The target is an HdeA/HdeB family protein from Gemmobacter. Its binding site is built mostly from helices, with adjoining loops, and mixes hydrophobic side chains with charged and polar ones.

Target sequence: MRQILRATATLAAILLSVGPAAAAPSGAEICKKMIREGRANGMDQRKCLCAHRLAEATLDDDITALLFDSWYRGVNNMSAIERLPNQSRVKKQIATMALTLETRCK

The binder is a 118-residue nanobody that starts without a reliably predicted position on the target.

Starting sequence: QWQLVESGGGLVQAGGSLRLSCTASGFTISDYHVGWYRQTAGNEREWVAFITRRGGTAYADSVKGRFTISRDNAKNTVYLQMNSLKPEDTAVYYCATFDLFRLDYTSWGQGTPVTVSS

This is the structural model for those sequences.
Amino acid sequence: MRQILRATATLAAILLSVGPAAAAPSGAEICKKMIREGRANGMDQRKCLCAHRLAEATLDDDITALLFDSWYRGVNNMSAIERLPNQSRVKKQIATMALTLETRCK
Amino acid sequence: QWQLVESGGGLVQAGGSLRLSCTASGFTISDYHVGWYRQTAGNEREWVAFITRRGGTAYADSVKGRFTISRDNAKNTVYLQMNSLKPEDTAVYYCATFDLFRLDYTSWGQGTPVTVSS
Repeated sequence: MRQILRATATLAAILLSVGPAAAAPSGAEICKKMIREGRANGMDQRKCLCAHRLAEATLDDDITALLFDSWYRGVNNMSAIERLPNQSRVKKQIATMALTLETRCK
Repeated sequence: QWQLVESGGGLVQAGGSLRLSCTASGFTISDYHVGWYRQTAGNEREWVAFITRRGGTAYADSVKGRFTISRDNAKNTVYLQMNSLKPEDTAVYYCATFDLFRLDYTSWGQGTPVTVSS
């Protein structure tokens, strides 16, 4: 009958194939850099990670790409965000995140 | 100290108008996005209107066409003009300032109550 390959061999192959790639920085890396550079407005690592997770849950990927680049590099991508499609969507999502951040990341 | 003060609430009959004010002291409000939010007893706050630092606006569907957010930077103030008020608009209204790019947000003001009688 059918043979099922063991997950152990598959997991080992997956782990070996995940090499060091130039990926977007993690929330932990973003927050650590912001705090080190004085750009986290006094938030500690825990509160900053909460804000990062909330942004991922609340904002579409086109917004988070620009926001997280701003957090990591210390640049202001507002002009680029204001050129994203469907500005009603963009403003609603930003306003929702701001409300939820106050209640969930205190 | 950074402070926001909401004012202009009160009792009004349905169909009436009120203008709410959100005045900042200790900081420049035009450096921030500003949102108006409202809360009824036992419920979570809901977003009402938003104005960006550059003047772009957006509104919740329930108030679109009836409410207008604006600002006067010389007075360090953001307004919410509320027209064609309905009993469902009865709430405590709050403003808040945010800059999500720097994780810089201020606490809410004390709120200004609005009651719309039928």

Residues are numbered sequentially along each chain, not by an antibody scheme. Each variant is made from the working design, the best one so far, and compared with it. Every structure here, and every gain, loss or tie, is computed rather than measured.

## Variant 1: Thr106

Problem: What does T106R do in the binder's CDR3 loop?

Solution: The modelled interface improves. The nanobody now adopts a credible pose, yet Arg106 makes no consistent contact with the target, so the contacts do not explain the gain. T106R enters the working design.

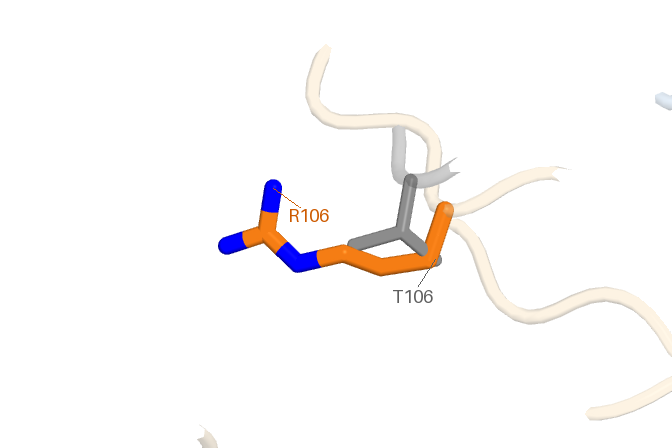
T106R, with the old side chain gray and the new one orange; target residues, blue in these close-ups, are too distant to be drawn here. Dashes in these pictures mark polar contacts in a single prediction; the text follows the consensus of the predictions, so the two can differ.

## Variant 2: Arg54 and Arg106

Problem: What happens when R54G+R106G turns two binder arginines into glycines?

Solution: The pair is predicted to weaken binding. Arg54 in CDR2 had formed a salt bridge with target Glu82, while Arg106 had no lasting partner. Without them, the nanobody cannot be placed reliably. This variant alone cannot tell us which mutation is responsible, and neither is kept.

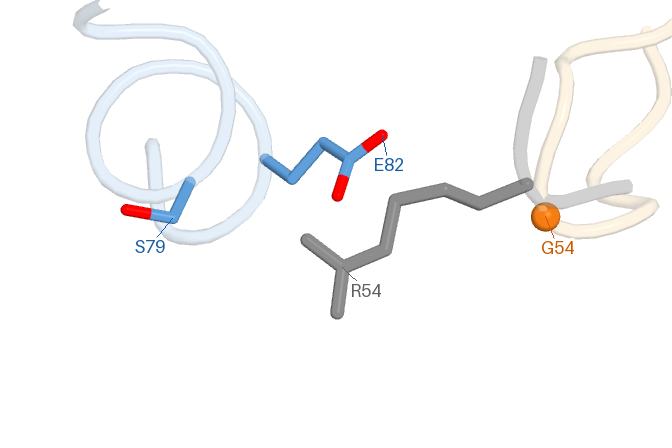
R54G beside target Ser79 and Glu82.

## Variant 3: Leu100

Problem: How does L100V, a shorter hydrophobic side chain in CDR3, fare?

Solution: The modelled interface deteriorates. Leu100 rests against target Leu67, Ile94 and Met97, and its backbone hydrogen-bonds to target Trp71. Valine preserves that bond, but its side chain reaches only Ile94, suggesting it is too short for this hydrophobic patch. Binder Phe50 and Phe101 also lose touch with target Ile94 and Asn76, respectively. Leucine stays.

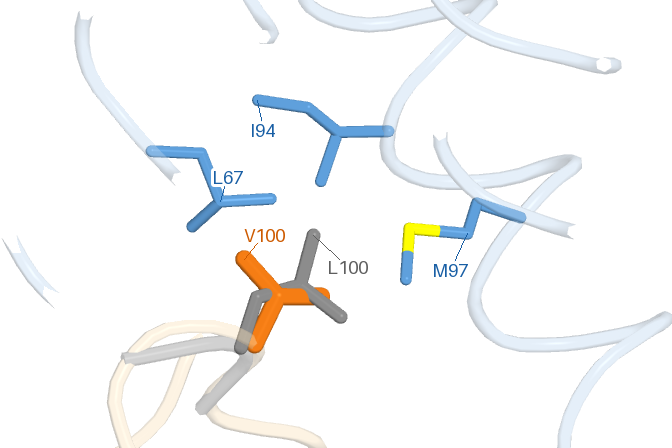
L100V with target Leu67, Ile94 and Met97.

## Variant 4: Thr52

Problem: What comes of T52H, which puts an imidazole ring into CDR2?

Solution: T52H is predicted to weaken binding. Thr52 lies against target Lys91. Histidine retains that contact and also meets target Glu82, forming a hydrogen bond. However, binder Phe50 parts from target Ile94, and binder Phe101 from target Asn76. The larger ring may gain its local contacts at the expense of the surrounding fit, and it is dropped.

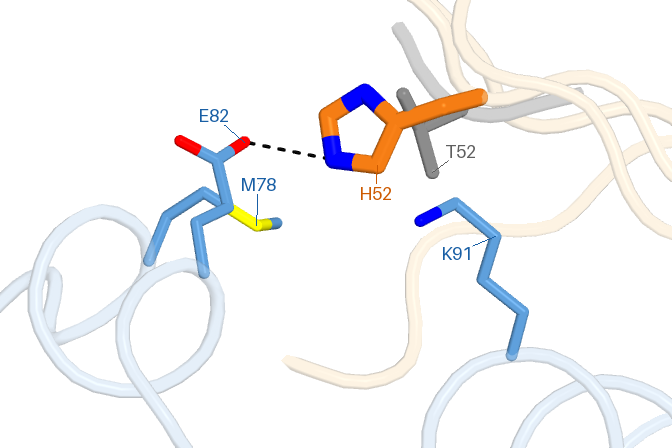
T52H near target Met78, Glu82 and Lys91.

## Variant 5: Thr57

Problem: Does the negative charge of T57D make a difference in CDR2?

Solution: The modelled interface is essentially unchanged. Threonine and aspartate both only graze target Lys91, and no salt bridge forms. Elsewhere, binder Asp104 meets target Asn41 and binder Ser107 hydrogen-bonds to target Glu102, while binder Phe101 leaves target Asn76. These shifts bring no clear net benefit, so Thr57 remains.

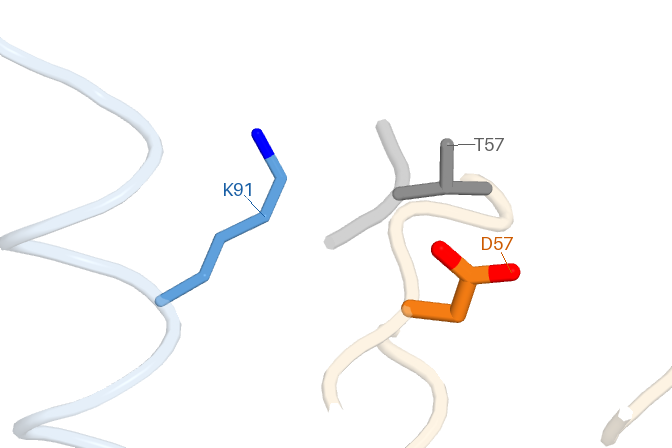
T57D next to target Lys91.

## Variant 6: Arg54

Problem: What does R54G do on its own?

Solution: Predicted binding stays about the same. Glycine gives up the salt bridge to target Glu82 and finds no stable contact in its place. The bridge seems to contribute little, as is common when water competes for charged groups. This points to R106G, alone or in combination, as the likely cause of variant 2's decline. The working design keeps Arg54.

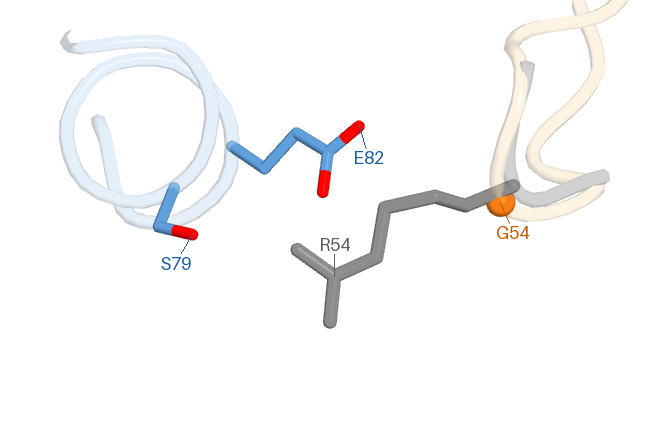
R54G with target Ser79 and Glu82.

## Variant 7: Tyr105

Problem: What follows when Y105N trades a CDR3 aromatic ring for a small amide?

Solution: The modelled interface deteriorates. Tyr105 hydrogen-bonds to the backbone of target Ala98 and leans on Ala98 and Glu102. Asparagine makes the hydrogen bond but loses the packing, which suggests that the ring's surface matters. Binder Leu103 also loses its backbone hydrogen bond to target Asn41, and binder Phe101 its contact with target Asn76. Tyrosine is retained.

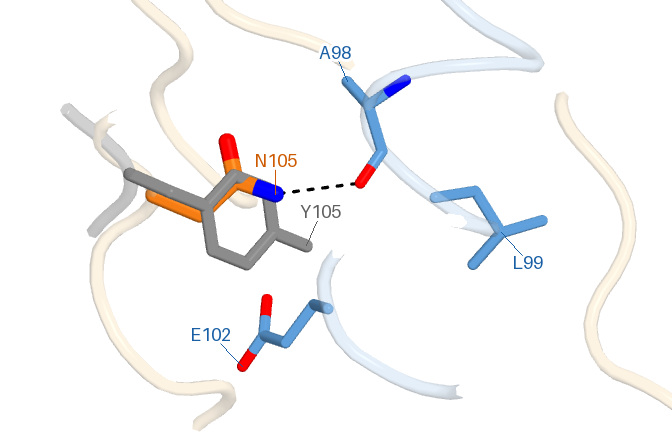
Y105N alongside target Ala98, Leu99 and Glu102.

## Variant 8: Ala58

Problem: How does the design respond to A58E, a longer, acidic side chain in CDR2?

Solution: A58E is predicted to strengthen binding greatly. Alanine touches only target Lys91. Glutamate extends along target Ser88, Lys91 and Lys92 and hydrogen-bonds to Ser88, while binder Tyr105 gains a contact with target Met43. The extra reach probably helps, and a negative charge should suit the neighbouring lysines even without a salt bridge. A58E joins the working design.

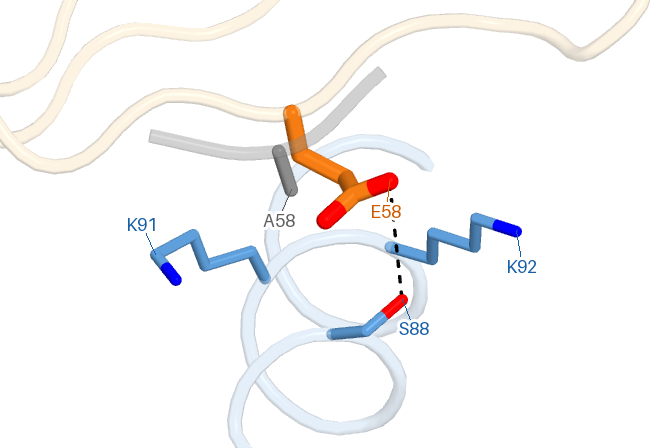
A58E with target Ser88, Lys91 and Lys92.

## Variant 9: Leu103

Problem: What is the effect of L103G, which removes a CDR3 side chain?

Solution: The modelled interface deteriorates sharply. Leu103 nestles among target Met34, Met43 and Trp71, with a backbone hydrogen bond to target Asn41. With glycine, no dependable pose emerges. The mutation probably removes a hydrophobic anchor and may also loosen the loop, and it is discarded.

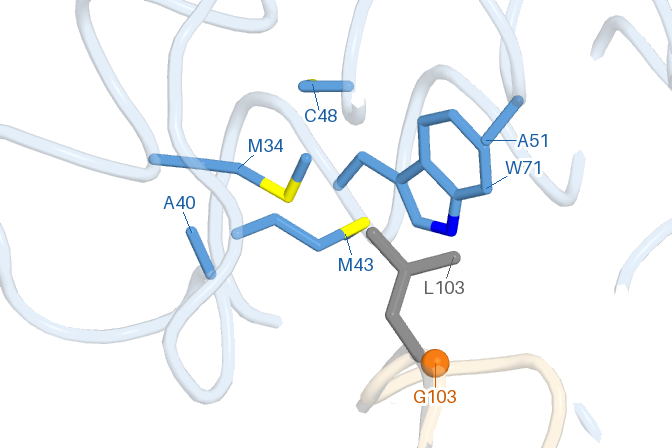
L103G among target residues including Met34, Met43 and Trp71.

## Variant 10: Arg54

Problem: Does R54K, exchanging one positive residue for another, change anything?

Solution: The prediction hardly moves. Lysine forms the same salt bridge with target Glu82 that arginine does. Since glycine is tolerated too, this binder position appears undemanding. Arg54 stays.

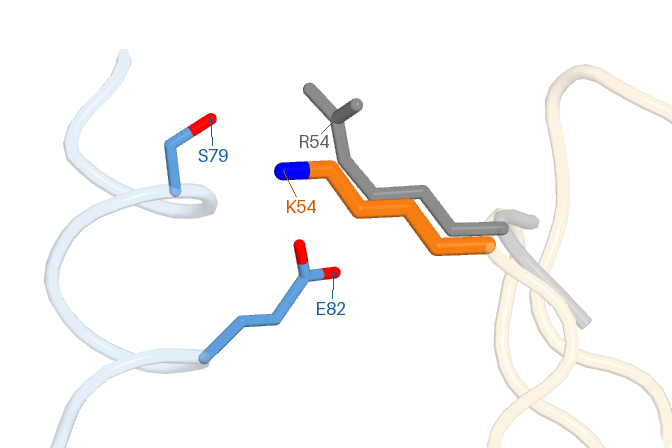
R54K near target Ser79 and Glu82.

## Variant 11: Leu103

Problem: How does L103F, a larger hydrophobic residue in CDR3, compare?

Solution: It is predicted to weaken binding substantially. Phenylalanine keeps the contacts with target Met43 and Trp71 and the backbone bond to Asn41, but exchanges target Met34 for Ala40, Cys48 and Ala51.

The effects spread. Binder Arg53 loses its salt bridge to target Glu82, although binder Arg54 settles against that residue. Binder Leu100 leaves target Ile94, and binder Phe101 trades target Gly74 for Leu67 and Ile81. The rigid ring may fit the pocket less well than leucine despite touching more of it. L103F is set aside.

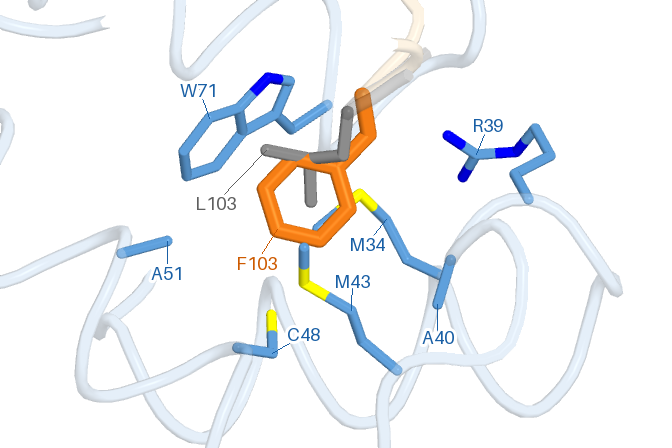
L103F surrounded by target Met34, Arg39, Ala40, Met43, Cys48, Ala51 and Trp71.

## Variant 12: His33 and Leu103

Problem: What does H33N+L103P do across CDR1 and CDR3?

Solution: The modelled interface deteriorates severely, and the pose becomes uncertain. His33 had only brushed target Glu82, whereas Leu103 had occupied the pocket of target Met34, Met43 and Trp71. Proline restricts the backbone and lacks an amide hydrogen, making it a plausible culprit, but the two effects are not separated. Neither mutation is kept.

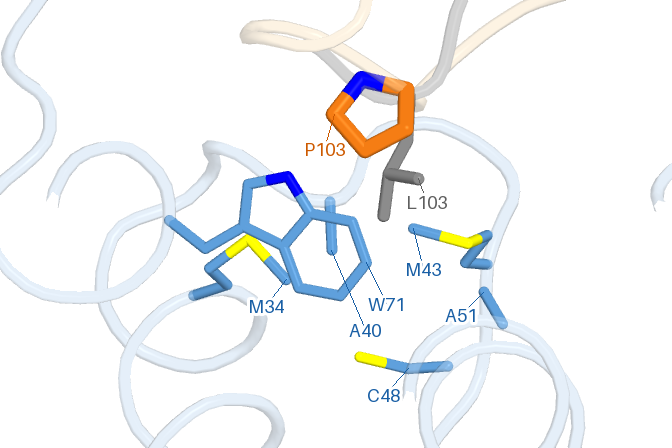
L103P with nearby target residues including Met34, Met43 and Trp71.

## Variant 13: His33 and Ser107

Problem: What results from H33Y+S107G, enlarging a CDR1 residue and shrinking one in CDR3?

Solution: The modelled interface improves. Where histidine scarcely reached target Glu82, Tyr33 hydrogen-bonds to it and lies against target Met78, Glu82 and Ile94. A ring tipped with a hydroxyl suits such a mixed surface. Ser107 had only skimmed target Glu102, and Gly107 has no persistent contact. Tyrosine offers the more visible explanation, but neither mutation is tested alone. Both are carried forward.

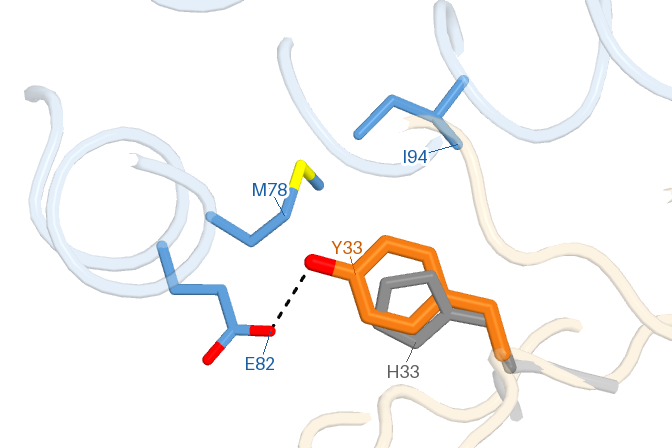
H33Y with target Met78, Glu82 and Ile94.

## Variant 14: Glu58 and Leu103

Problem: How does E58L+L103F fare in the updated working design?

Solution: The combination is predicted to weaken binding markedly. Leu58 still touches target Ser88, Lys91 and Lys92, but lacks glutamate's charge and its hydrogen bond to Ser88. Phe103 keeps leucine's partners and adds target Ala40, Cys48 and Ala51. Binder Lys64 no longer sits near the like charge of target Lys92, but any relief appears insufficient. Lost polar pairing and a crowded pocket could both contribute, and the pair is dropped.

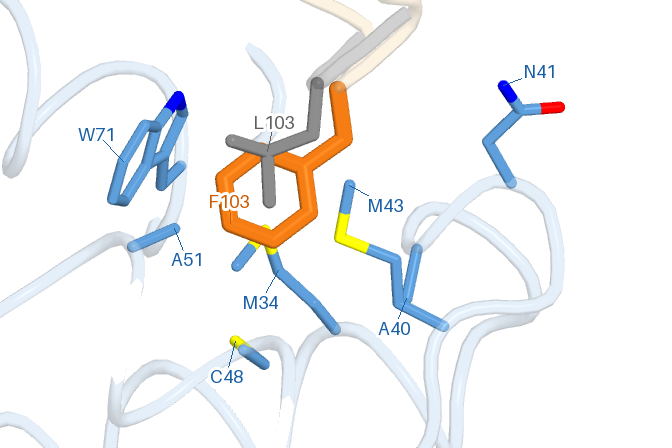
L103F amid target Met34, Ala40, Asn41, Met43, Cys48, Ala51 and Trp71.

## Variant 15: Leu100

Problem: What happens when L100K brings a positive charge into CDR3?

Solution: The modelled interface deteriorates greatly. In the current working design, Leu100 sits against target Met78, Ile94 and Met97. Lysine keeps the backbone bond to target Trp71 and lies among target Leu67, Ile81 and Ile94, where burying a charge is probably costly. Target Glu82 also loses its packing with binder Tyr33 and its salt bridge with binder Arg53, and binder Phe101 leaves target Gly74. Leu100 remains.

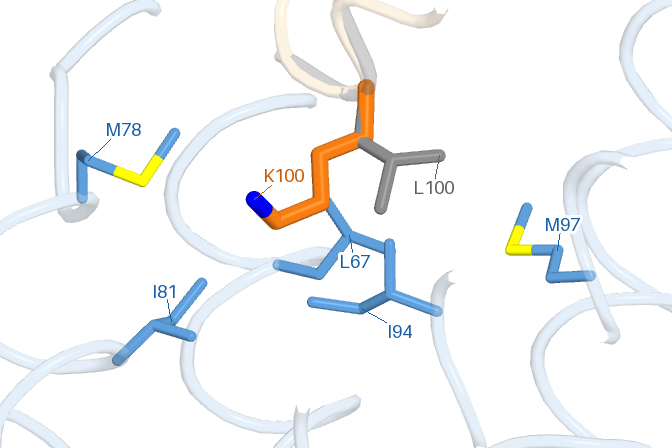
L100K with target Leu67, Met78, Ile81, Ile94 and Met97.

## Variant 16: Gly56 and Leu103

Problem: What does G56Q+L103F, adding bulk to both CDR2 and CDR3, produce?

Solution: Much weaker binding is predicted. Gln56 rests on target Lys91, which glycine hardly reached. Phe103 retains leucine's contacts and adds target Cys48. These contacts do not explain the decline. It matches the result for L103F alone, although the effect of G56Q itself is unknown. Neither is adopted.

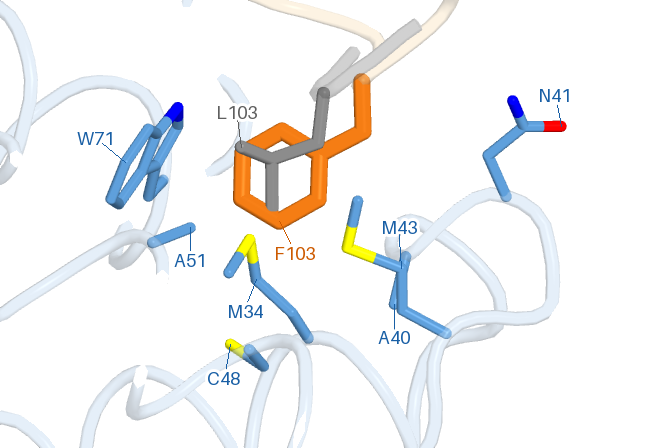
L103F beside target residues including Met34, Met43, Cys48 and Trp71.

## Variant 17: Tyr33 and Glu58

Problem: What is the outcome of Y33R+E58K, which adds positive charge to CDR1 and CDR2?

Solution: The modelled interface deteriorates steeply, leaving no trustworthy pose. The pair removes the tyrosine that lay against target Met78, Glu82 and Ile94, and reverses the charge facing target Lys91 and Lys92. Lost aromatic packing and repulsion between lysines are both plausible causes, but their shares cannot be separated. The working design is unchanged.

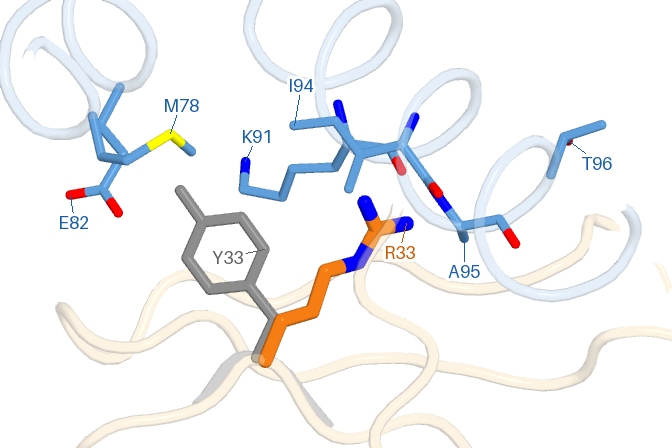
Y33R, with the variant overlaid on the earlier design's pose, near target residues including Met78, Glu82 and Ile94.

## The final design

The best design overall is variant 13, which carries H33Y+A58E+T106R+S107G. Its modelled interface is far better than that of the start and is predicted with confidence.

Final sequence: QWQLVESGGGLVQAGGSLRLSCTASGFTISDYYVGWYRQTAGNEREWVAFITRRGGTEYADSVKGRFTISRDNAKNTVYLQMNSLKPEDTAVYYCATFDLFRLDYRGWGQGTPVTVSS

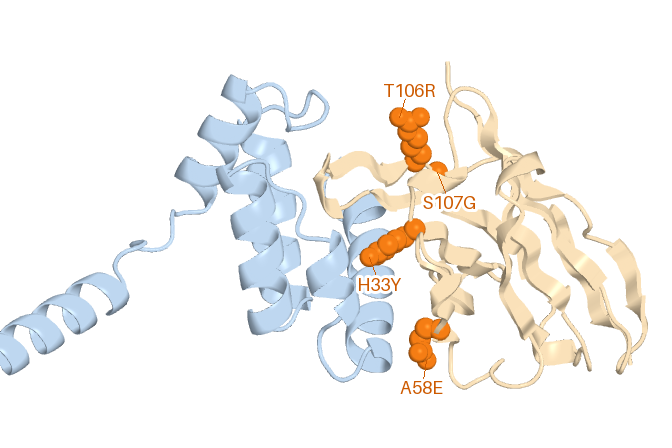
The whole final complex, with the target pale blue, the binder pale orange and the side chains that differ from the start as orange spheres.

## What this target wants from a binder

The predictions favor a hydrophobic CDR3 with closely matched shapes. Binder Leu100 faces target Met78, Ile94 and Met97, while binder Leu103 fits among target Met34, Met43 and Trp71. Between them, Phe101 covers target Ser70, Met78 and the loop from Gly74 to Asn76. The CDR3 backbone adds hydrogen bonds to target Trp71 and Asn41. Tyrosine is preferred to asparagine at binder position 105, which ends up against target Leu101 and Glu102.

Around this core, the models favor glutamate at binder position 58, facing target Ser88, Lys91 and Lys92. They also favor Tyr33, introduced together with Gly107, against target Met78, Glu82 and Ile94. Arg106 helps for reasons the contacts do not reveal. Binder Tyr37, Trp47, Phe50, Phe98 and Trp108 line the target's helical stretch from Lys91 to Glu102, and binder Arg53 and Asp61 form salt bridges with target Glu82 and Lys92, respectively, though none of these positions is tested by mutation.

The predictions argue against shortening Leu100 or making it positive, replacing Leu103 with glycine or phenylalanine, and putting histidine at binder position 52. Combinations that place proline at 103 or remove Glu58 also fare badly, whereas positions 54 and 57 tolerate the changes tried. On this target, additional contacts seem to help only when the rest of the interface can accommodate them.